The target is the multifunctional methyltransferase subunit TRM112-like protein from Protostomia.

Target sequence: MKLLTHNFLSSRFLKNVTTGYPLKLTIEEKNVVEAEIDVNFLKNVMVKIDYAVLYEAAKSVGEDENLPSPNAIVDIDSLNEQQLKQLHRVLVCLDVVIGSLECPETGRIFPIRDGIPNLLVNEDEVS

Starting nanobody, numbered sequentially rather than by an antibody scheme: DVQLVESGGGLVQPGGSLRLSCAASESISNYNEMAWYRQGPGEQRELVAVILIFDSTIYADSVKGRFTISRDNAKNMVYLLMSNLRPEDTAVYYCNRLSRKPWGQGTQVTVSS

This is the structural model for those sequences.
């Protein structure tokens, strides 16, 4: 699971859940698959994500070193090379292989195995 | 391992439309991030569109408003609907999981008058 995917995940499909966001991420295993940097794509990603949530997810997996601070607006064109590489790494390259996602409202836990979050639930759990 | 096969490319005039298809050899419901990439002549491969597990989408700025990524998990298919095509959209298009190897053969799209 990419941290980009985590940024878009919620447990709102569950009964009695209003926002279900962000899901609490716990990591057991990570992997990195290298990809070429696409600056224009990163700009479009930054417009669509909650960067504070991304930063905290990266921190929880030990990947916050050289990430731009979440306390200011991130301008891709003003990043140094290390910051740009780290942002690309956490958004596109880093894979959470084993871990869990937890609903912040109900505590419902969804396992991550082989990089795949299991979000399958019974019909009586959904609205 | 899942095999991903791109198809639906061809020669089209500027302003035309194409739908690219990505056929998977097995279920794609387990793939959280599916993507279309393209590589123009002498260029680096670039990310064009991403579709996530709940059908959230992200597009490159150059294709936003013209291209639509979608998937059909029941058919094990990922699609790229391309409209208002321009000469600069000429490339080999690849389907893959986000930031994964190996690459398939791709499908050639040529936009020419």

All structures and binding outcomes here are computed predictions, not measurements.

Round 1 makes the substitutions I58Y and S99H. Ile58, in CDR2, lies against the target's Leu4, Phe8, Phe41 and Val45, while Ser99, in CDR3, hydrogen-bonds to the backbone of the target's Val92. With both installed, the nanobody is predicted to be an inferior binder. It cannot be placed reliably on the target. Either larger ring might crowd its site, and the starting design remains the current lead.

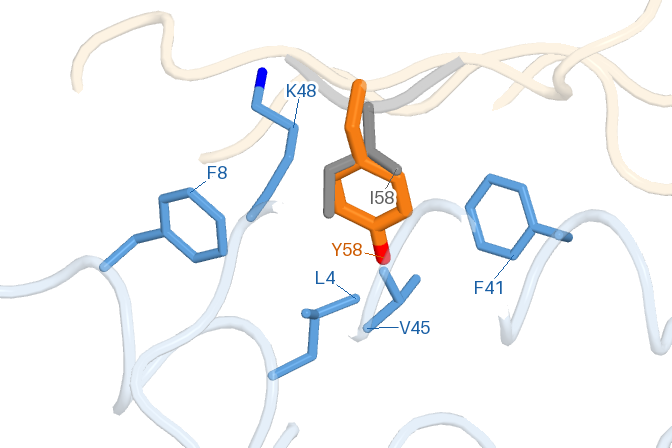
I58Y overlaid on the earlier pose near target Leu4, Phe8, Phe41 and Val45, with the old side chain gray, the new one orange and the target blue. Dashes in these pictures mark polar contacts in a single prediction; the text goes by what most predictions agree on, which may be fewer bonds.

Round 2 pairs I53M with L98M. Ile53 grazes the target's Thr5 and Leu9; Leu98 touches its Lys2 and Val92 and forms a backbone hydrogen bond with that lysine. Note that the pair is expected to weaken the complex. No dependable binding geometry emerges, so the cause is unclear, though flexible methionines may fit less snugly than branched side chains.

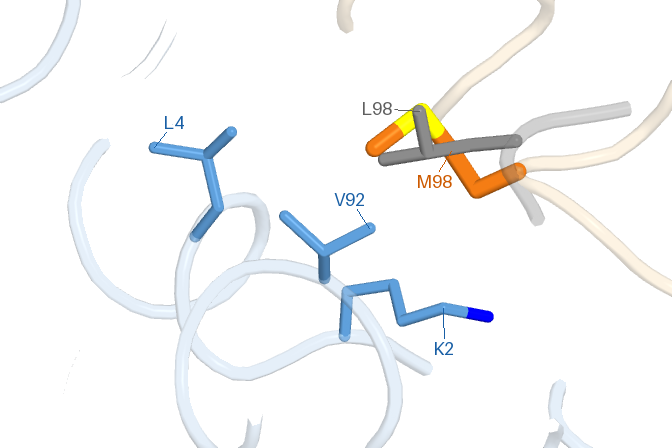
L98M beside target Lys2, Leu4 and Val92.

Round 3 tries N32P in CDR1 and L52M in CDR2. Asn32 hydrogen-bonds to the backbone of the target's Gly115 and touches Pro117, while Leu52 rests on the target's Phe8. Predicted target engagement improves, making this the current lead. Pro32 gives up the hydrogen bond but meets the target's Met1 and Pro117, and Met52 spreads over its Leu4, Thr5 and Phe8. The binder's Tyr31 also reaches the target's Ile116. Broader nonpolar contact and a stiffer CDR1 could both contribute.

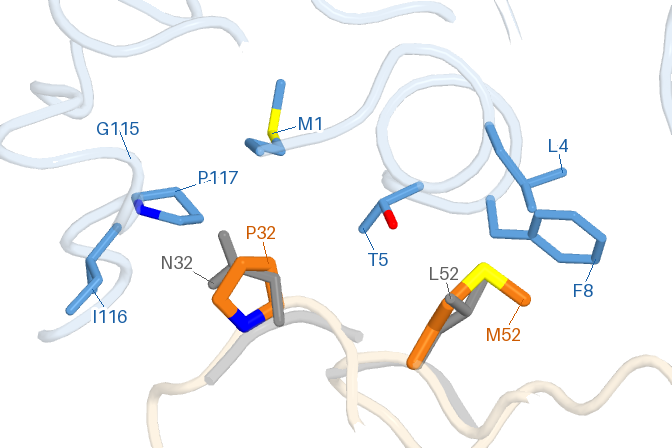
N32P and L52M among target Met1, Leu4, Thr5, Phe8, Gly115 and Pro117.

Round 4 combines E33N and M52Y. Glu33, in CDR1, hydrogen-bonds to the target's Lys2 backbone and to Thr5, and Met52 covers its Leu4, Thr5 and Phe8. Predicted binding drops sharply, and the model finds no convincing placement. Asparagine may be too short to keep the glutamate's bonds, or tyrosine may bury its hydroxyl unfavorably. Neither is kept.

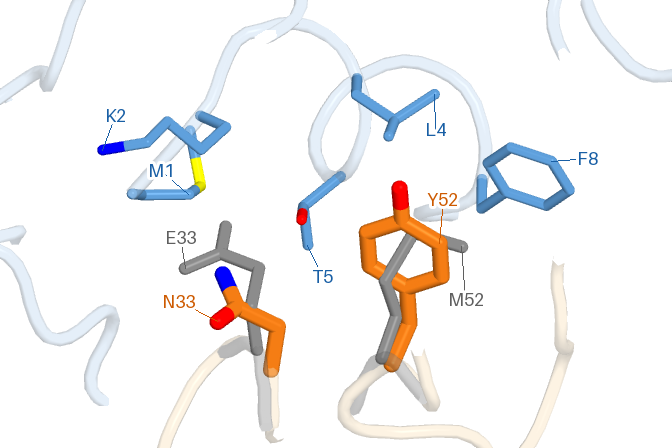
E33N and M52Y overlaid on the earlier pose, with target Lys2, Leu4, Thr5 and Phe8.

Round 5 introduces F54Y and I58F, both in CDR2. Phe54 touches the target's Leu9 and Leu119, and Ile58 sits among its Leu4, Phe8, Phe41 and Val45. This variant is predicted to bind worse than the current lead. Tyr54 retains Leu9 but loses Leu119, while Phe58 keeps the isoleucine's partners and adds the target's Lys48. The hydroxyl may suit the leucines poorly, or the ring at 58 may be too bulky despite its extra contact.

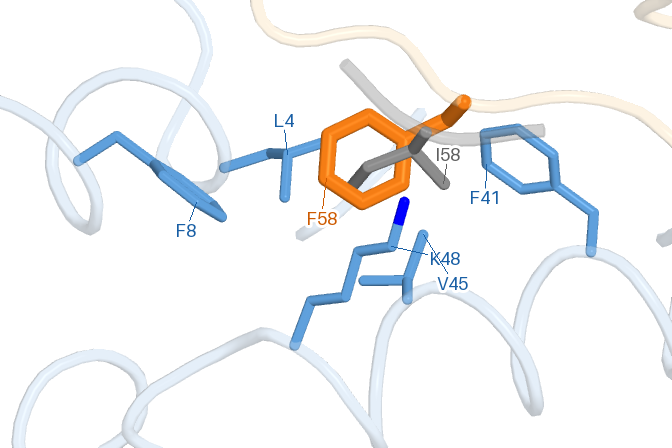
I58F with target Leu4, Phe8, Phe41, Val45 and Lys48.

Round 6 brings M52F and S99N. Met52 lies over the target's Leu4, Thr5 and Phe8, and Ser99 now touches the target's Val33. The binder's modelled hold tightens, and both substitutions enter the current lead. Phe52 keeps the same partners, perhaps covering this helical surface better with its rigid ring. Asn99 gains a hydrogen bond to the backbone of the target's Val33, another plausible source of improvement.

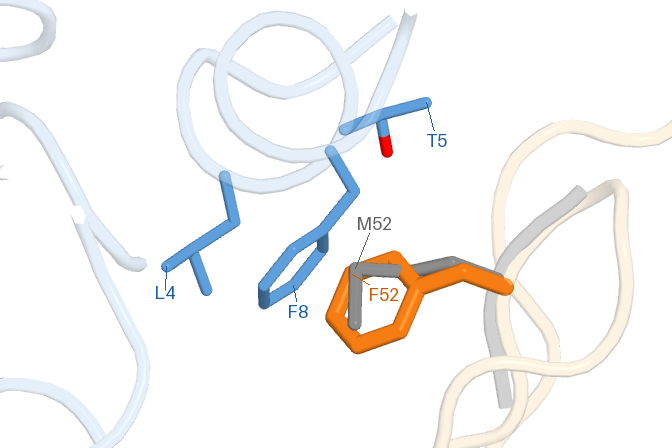
M52F against target Leu4, Thr5 and Phe8.

Round 7 tests E33Q with K101W. Glu33 touches the target's Met1 and bonds to Lys2 and Thr5, whereas Lys101, in CDR3, has no steady partner. So changed, the nanobody is predicted to be a far inferior binder, with no trustworthy pose. Glutamine keeps glutamate's length but not its charge, so the charge may matter, although the bulky tryptophan could also be responsible.

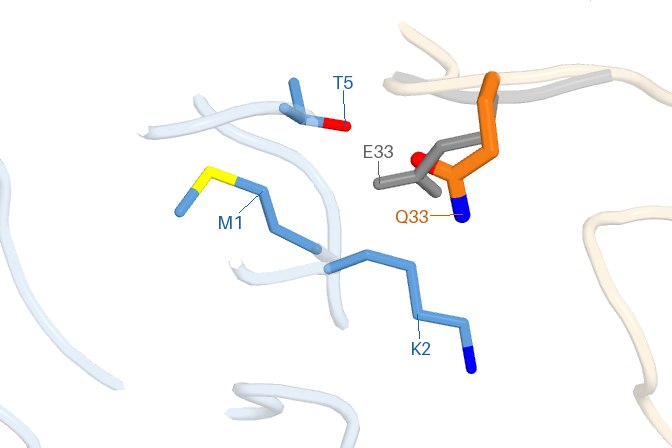
E33Q overlaid on the earlier pose beside target Met1, Lys2 and Thr5.

Round 8 makes S56D and Y59I in CDR2. Ser56 touches the target's Phe8, and the backbone of Tyr59 hydrogen-bonds to the target's Asn44. The pair is expected to strengthen the complex and joins the current lead. Asp56 and Ile59 make the same contacts as their predecessors, so the contacts do not explain the gain.

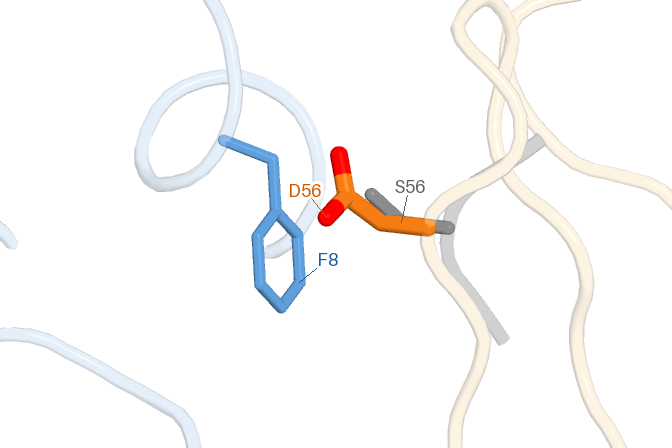
S56D next to target Phe8.

Round 9 couples E33T with I59Y. Glu33 bonds to the target's Lys2 and Thr5, and Ile59 has the backbone bond to its Asn44. Computed engagement is greatly reduced, and the binder's position becomes uncertain. Since earlier leads accommodated Tyr59, suspicion falls mainly on Thr33, which is short and uncharged.

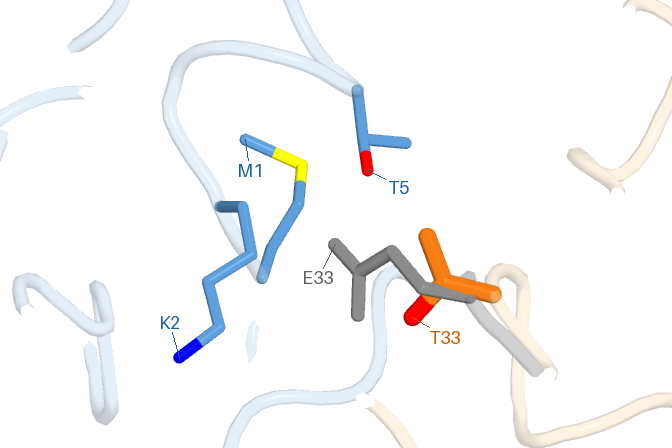
E33T overlaid on the earlier pose, with target Met1, Lys2 and Thr5.

Round 10 introduces E33P and R97K. Glu33 holds the target's Lys2 and Thr5, while Arg97, in CDR3, only brushes its Asp114 and Ile116. Predicted binding falls steeply, with no credible docking arrangement. Proline's side chain cannot replace the glutamate's hydrogen bonds, which seems a likelier cause than the conservative change at 97.

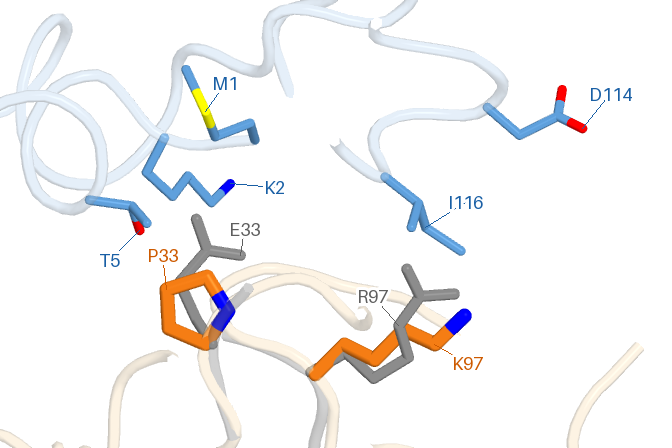
E33P and R97K overlaid on the earlier pose near target Lys2, Thr5, Asp114 and Ile116.

Round 11 tries P32V and R97Q. Pro32 sits against the target's Met1 and Pro117, and Arg97 lightly contacts its Asp114 and Ile116. The variant binds much worse, by prediction, and cannot be positioned with confidence. Valine may relax the loop that presents the binder's Glu33, or Arg97 may matter more than its faint contacts suggest.

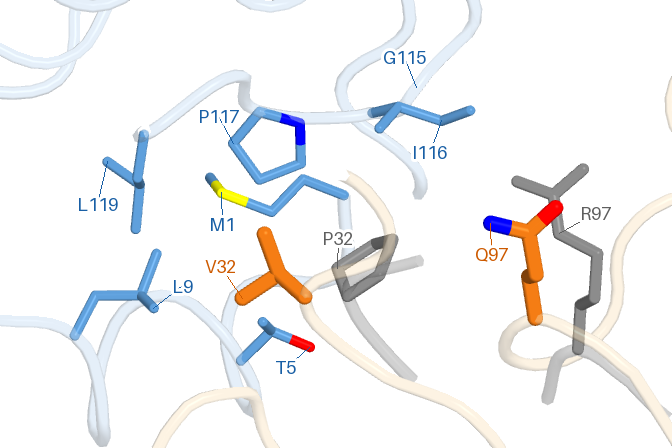
P32V and R97Q near target Met1, Ile116 and Pro117.

Round 12 pairs N30R with K101P. Asn30, in CDR1, skims the target's Ile116 and Pro117, and Lys101 has no lasting contact. The predicted hold on the target tightens, and this becomes the current lead. Arg30 settles against the target's Ile116, and Pro101 meets its Val33. Arginine's long stem offers nonpolar surface and proline may steady CDR3, but their contributions cannot be separated.

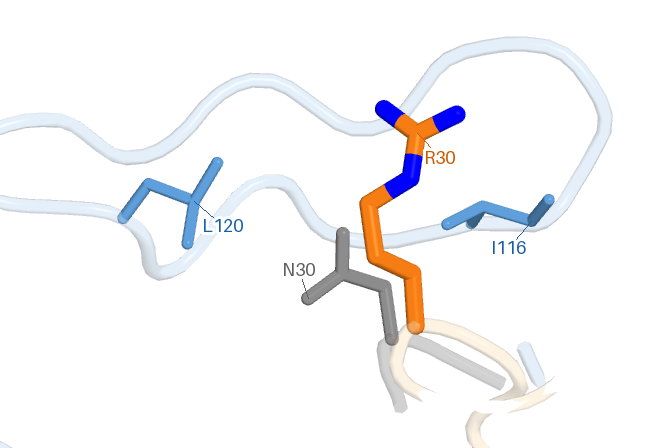
N30R beside target Ile116 and Leu120.

Round 13 makes D56Y and P101I. Asp56 touches the target's Phe8, and Pro101 its Val33. With these installed, the design is predicted to be a poorer binder. Tyr56 still meets Phe8, but Ile101 finds no stable partner. The binder's Thr57 also loses its backbone bond to the target's Lys48, and the binder's Ile58 trades target Val45 for Lys48. The larger ring may displace CDR2, or CDR3 may miss its proline.

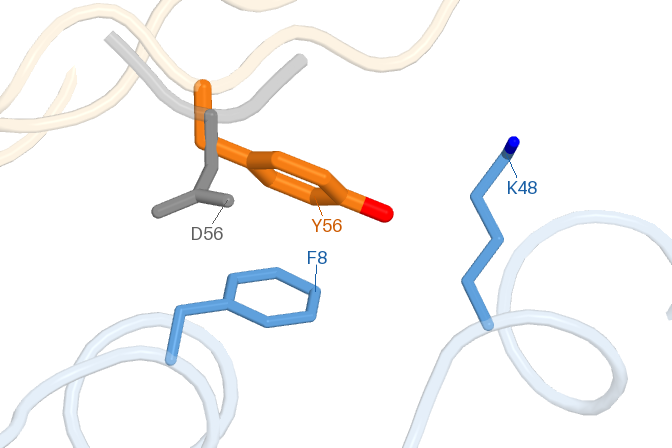
D56Y with target Phe8 and Lys48.

Round 14 combines R30Y and V50N. Arg30 rests on the target's Ile116, and Val50, in CDR2, on its Phe41. These substitutions are expected to weaken the complex greatly. The pose shifts: Tyr30 reaches the target's Phe13, Leu119, Leu120 and Val121, Asn50 loses steady contact, and the binder's Glu33 no longer bonds to the target's Lys2 backbone. A polar amide probably suits Phe41 poorly, and the tyrosine may draw the binder out of position. New contacts need not repay the loss of established ones.

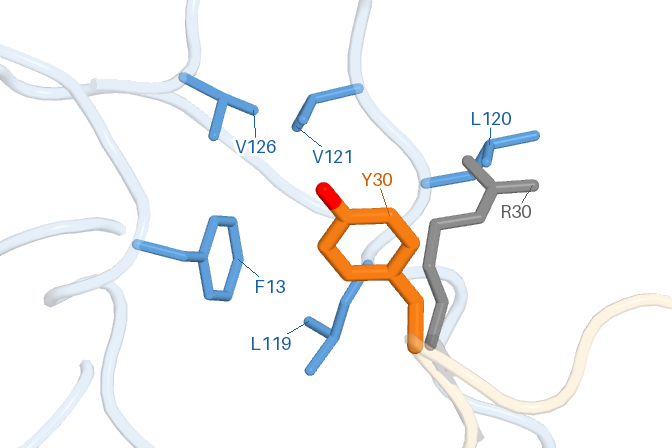
R30Y with target Phe13, Leu119, Leu120 and Val121, the old binder overlaid on the new pose.

Round 15 tests T57F and I59V in CDR2. The backbone of Thr57 hydrogen-bonds to the target's Lys48, and Ile59 now only grazes its Asn44. Predicted engagement is comparable to that of the current lead, which stays in place. Phe57 makes only slight contact with Lys48, while Val59 forms a backbone bond to Asn44. The changes may offset each other, or these side chains may contribute little directly.

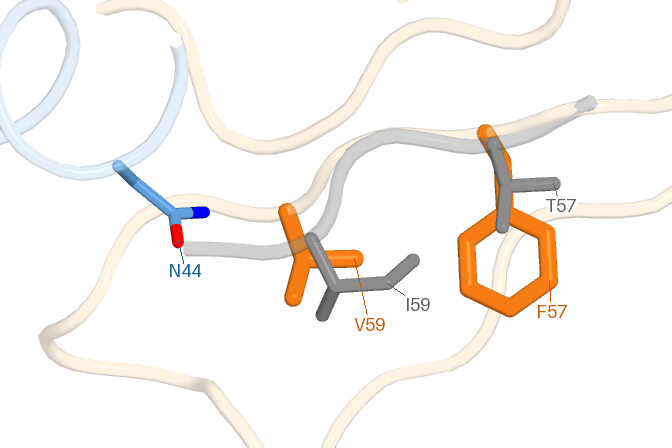
T57F and I59V near target Asn44.

Round 16 introduces T57P and I59P, again replacing the threonine bonded to the target's Lys48 and the isoleucine close to its Asn44. Modelled binding drops markedly. Both prolines form backbone bonds to those residues, yet the binder's Ile53, Phe54 and Asp56 lose the target's Leu119, Phe13 and Phe8, respectively. Proline's constrained backbone plausibly distorts the neighboring stretch of CDR2, so the pair is discarded.

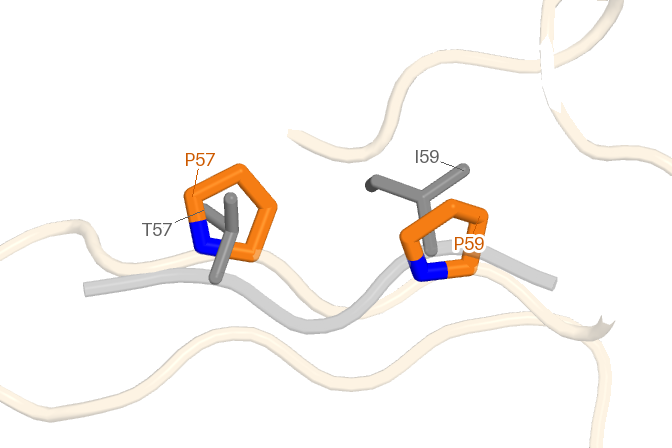
T57P and I59P, with no target residue close enough to be drawn.

Round 17 makes E33H and N99D. Glu33 bonds to the target's Lys2 and Thr5; Asn99 bonds to the backbone of its Val33 and touches Val92. The variant is predicted to bind far worse and has no reliable pose. Histidine lacks the carboxylate, and aspartate lacks asparagine's hydrogen-bond donor, so either could break a polar attachment.

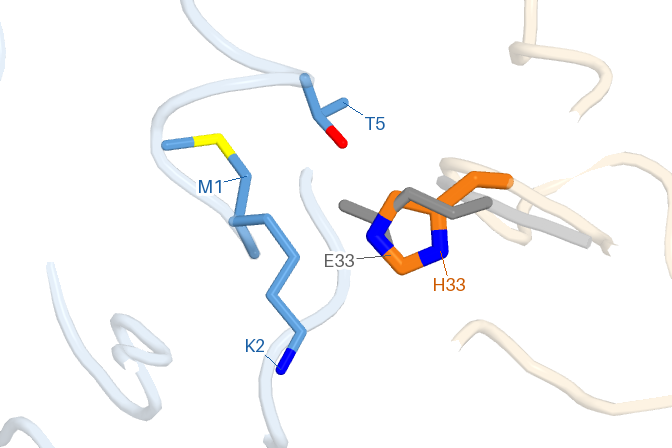
E33H beside target Met1, Lys2 and Thr5.

The best design overall comes from round 12 and is predicted to bind far better than the start, with a confidently modelled interface. It carries N30R, N32P, L52F, S56D, Y59I, S99N and K101P.

Final sequence: DVQLVESGGGLVQPGGSLRLSCAASESISRYPEMAWYRQGPGEQRELVAVIFIFDDTIIADSVKGRFTISRDNAKNMVYLLMSNLRPEDTAVYYCNRLNRPPWGQGTQVTVSS

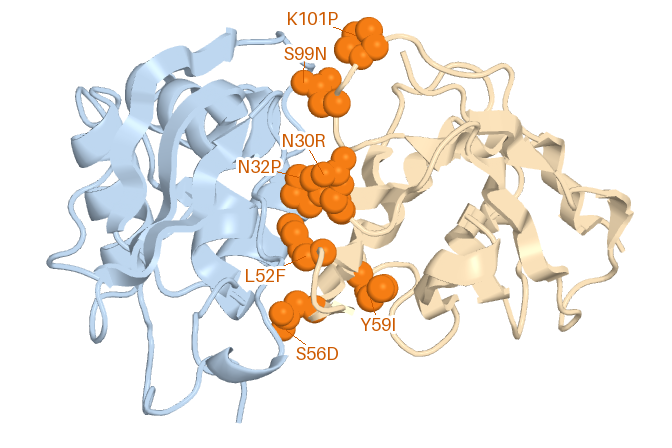
The whole final complex, with the target pale blue, the binder pale orange and side chains that differ from the start as orange spheres.

The predictions favor a binder that covers the target's hydrophobic surface with closely fitted nonpolar side chains. Binder Phe52 and Ile58 serve the helical patch around target Leu4, Phe8, Phe41 and Val45, binder Val50 meets target Phe41, and binder Phe54 reaches target Leu9, Phe13 and Leu119. The apparent polar anchor is the binder's Glu33, bonded to the target's Lys2 backbone and Thr5. Every variant replacing it fares far worse in prediction, though each carries a second substitution.

Around this core, the predictions favor the binder's Arg30 against target Ile116, Pro32 against target Met1 and Pro117, and Asn99 and Pro101 at target Val33. Asp56 and Ile59 help as a pair, for unclear reasons. The binder's Leu98 at target Lys2 and the salt bridge from its Arg100 to target Asp95 persist from the start, the latter untested. With the caution that all substitutions come in pairs, the predictions argue against removing the carboxylate at binder position 33, placing aromatic rings at 58, adding polar groups at 50 or 54, and putting prolines at 57 and 59.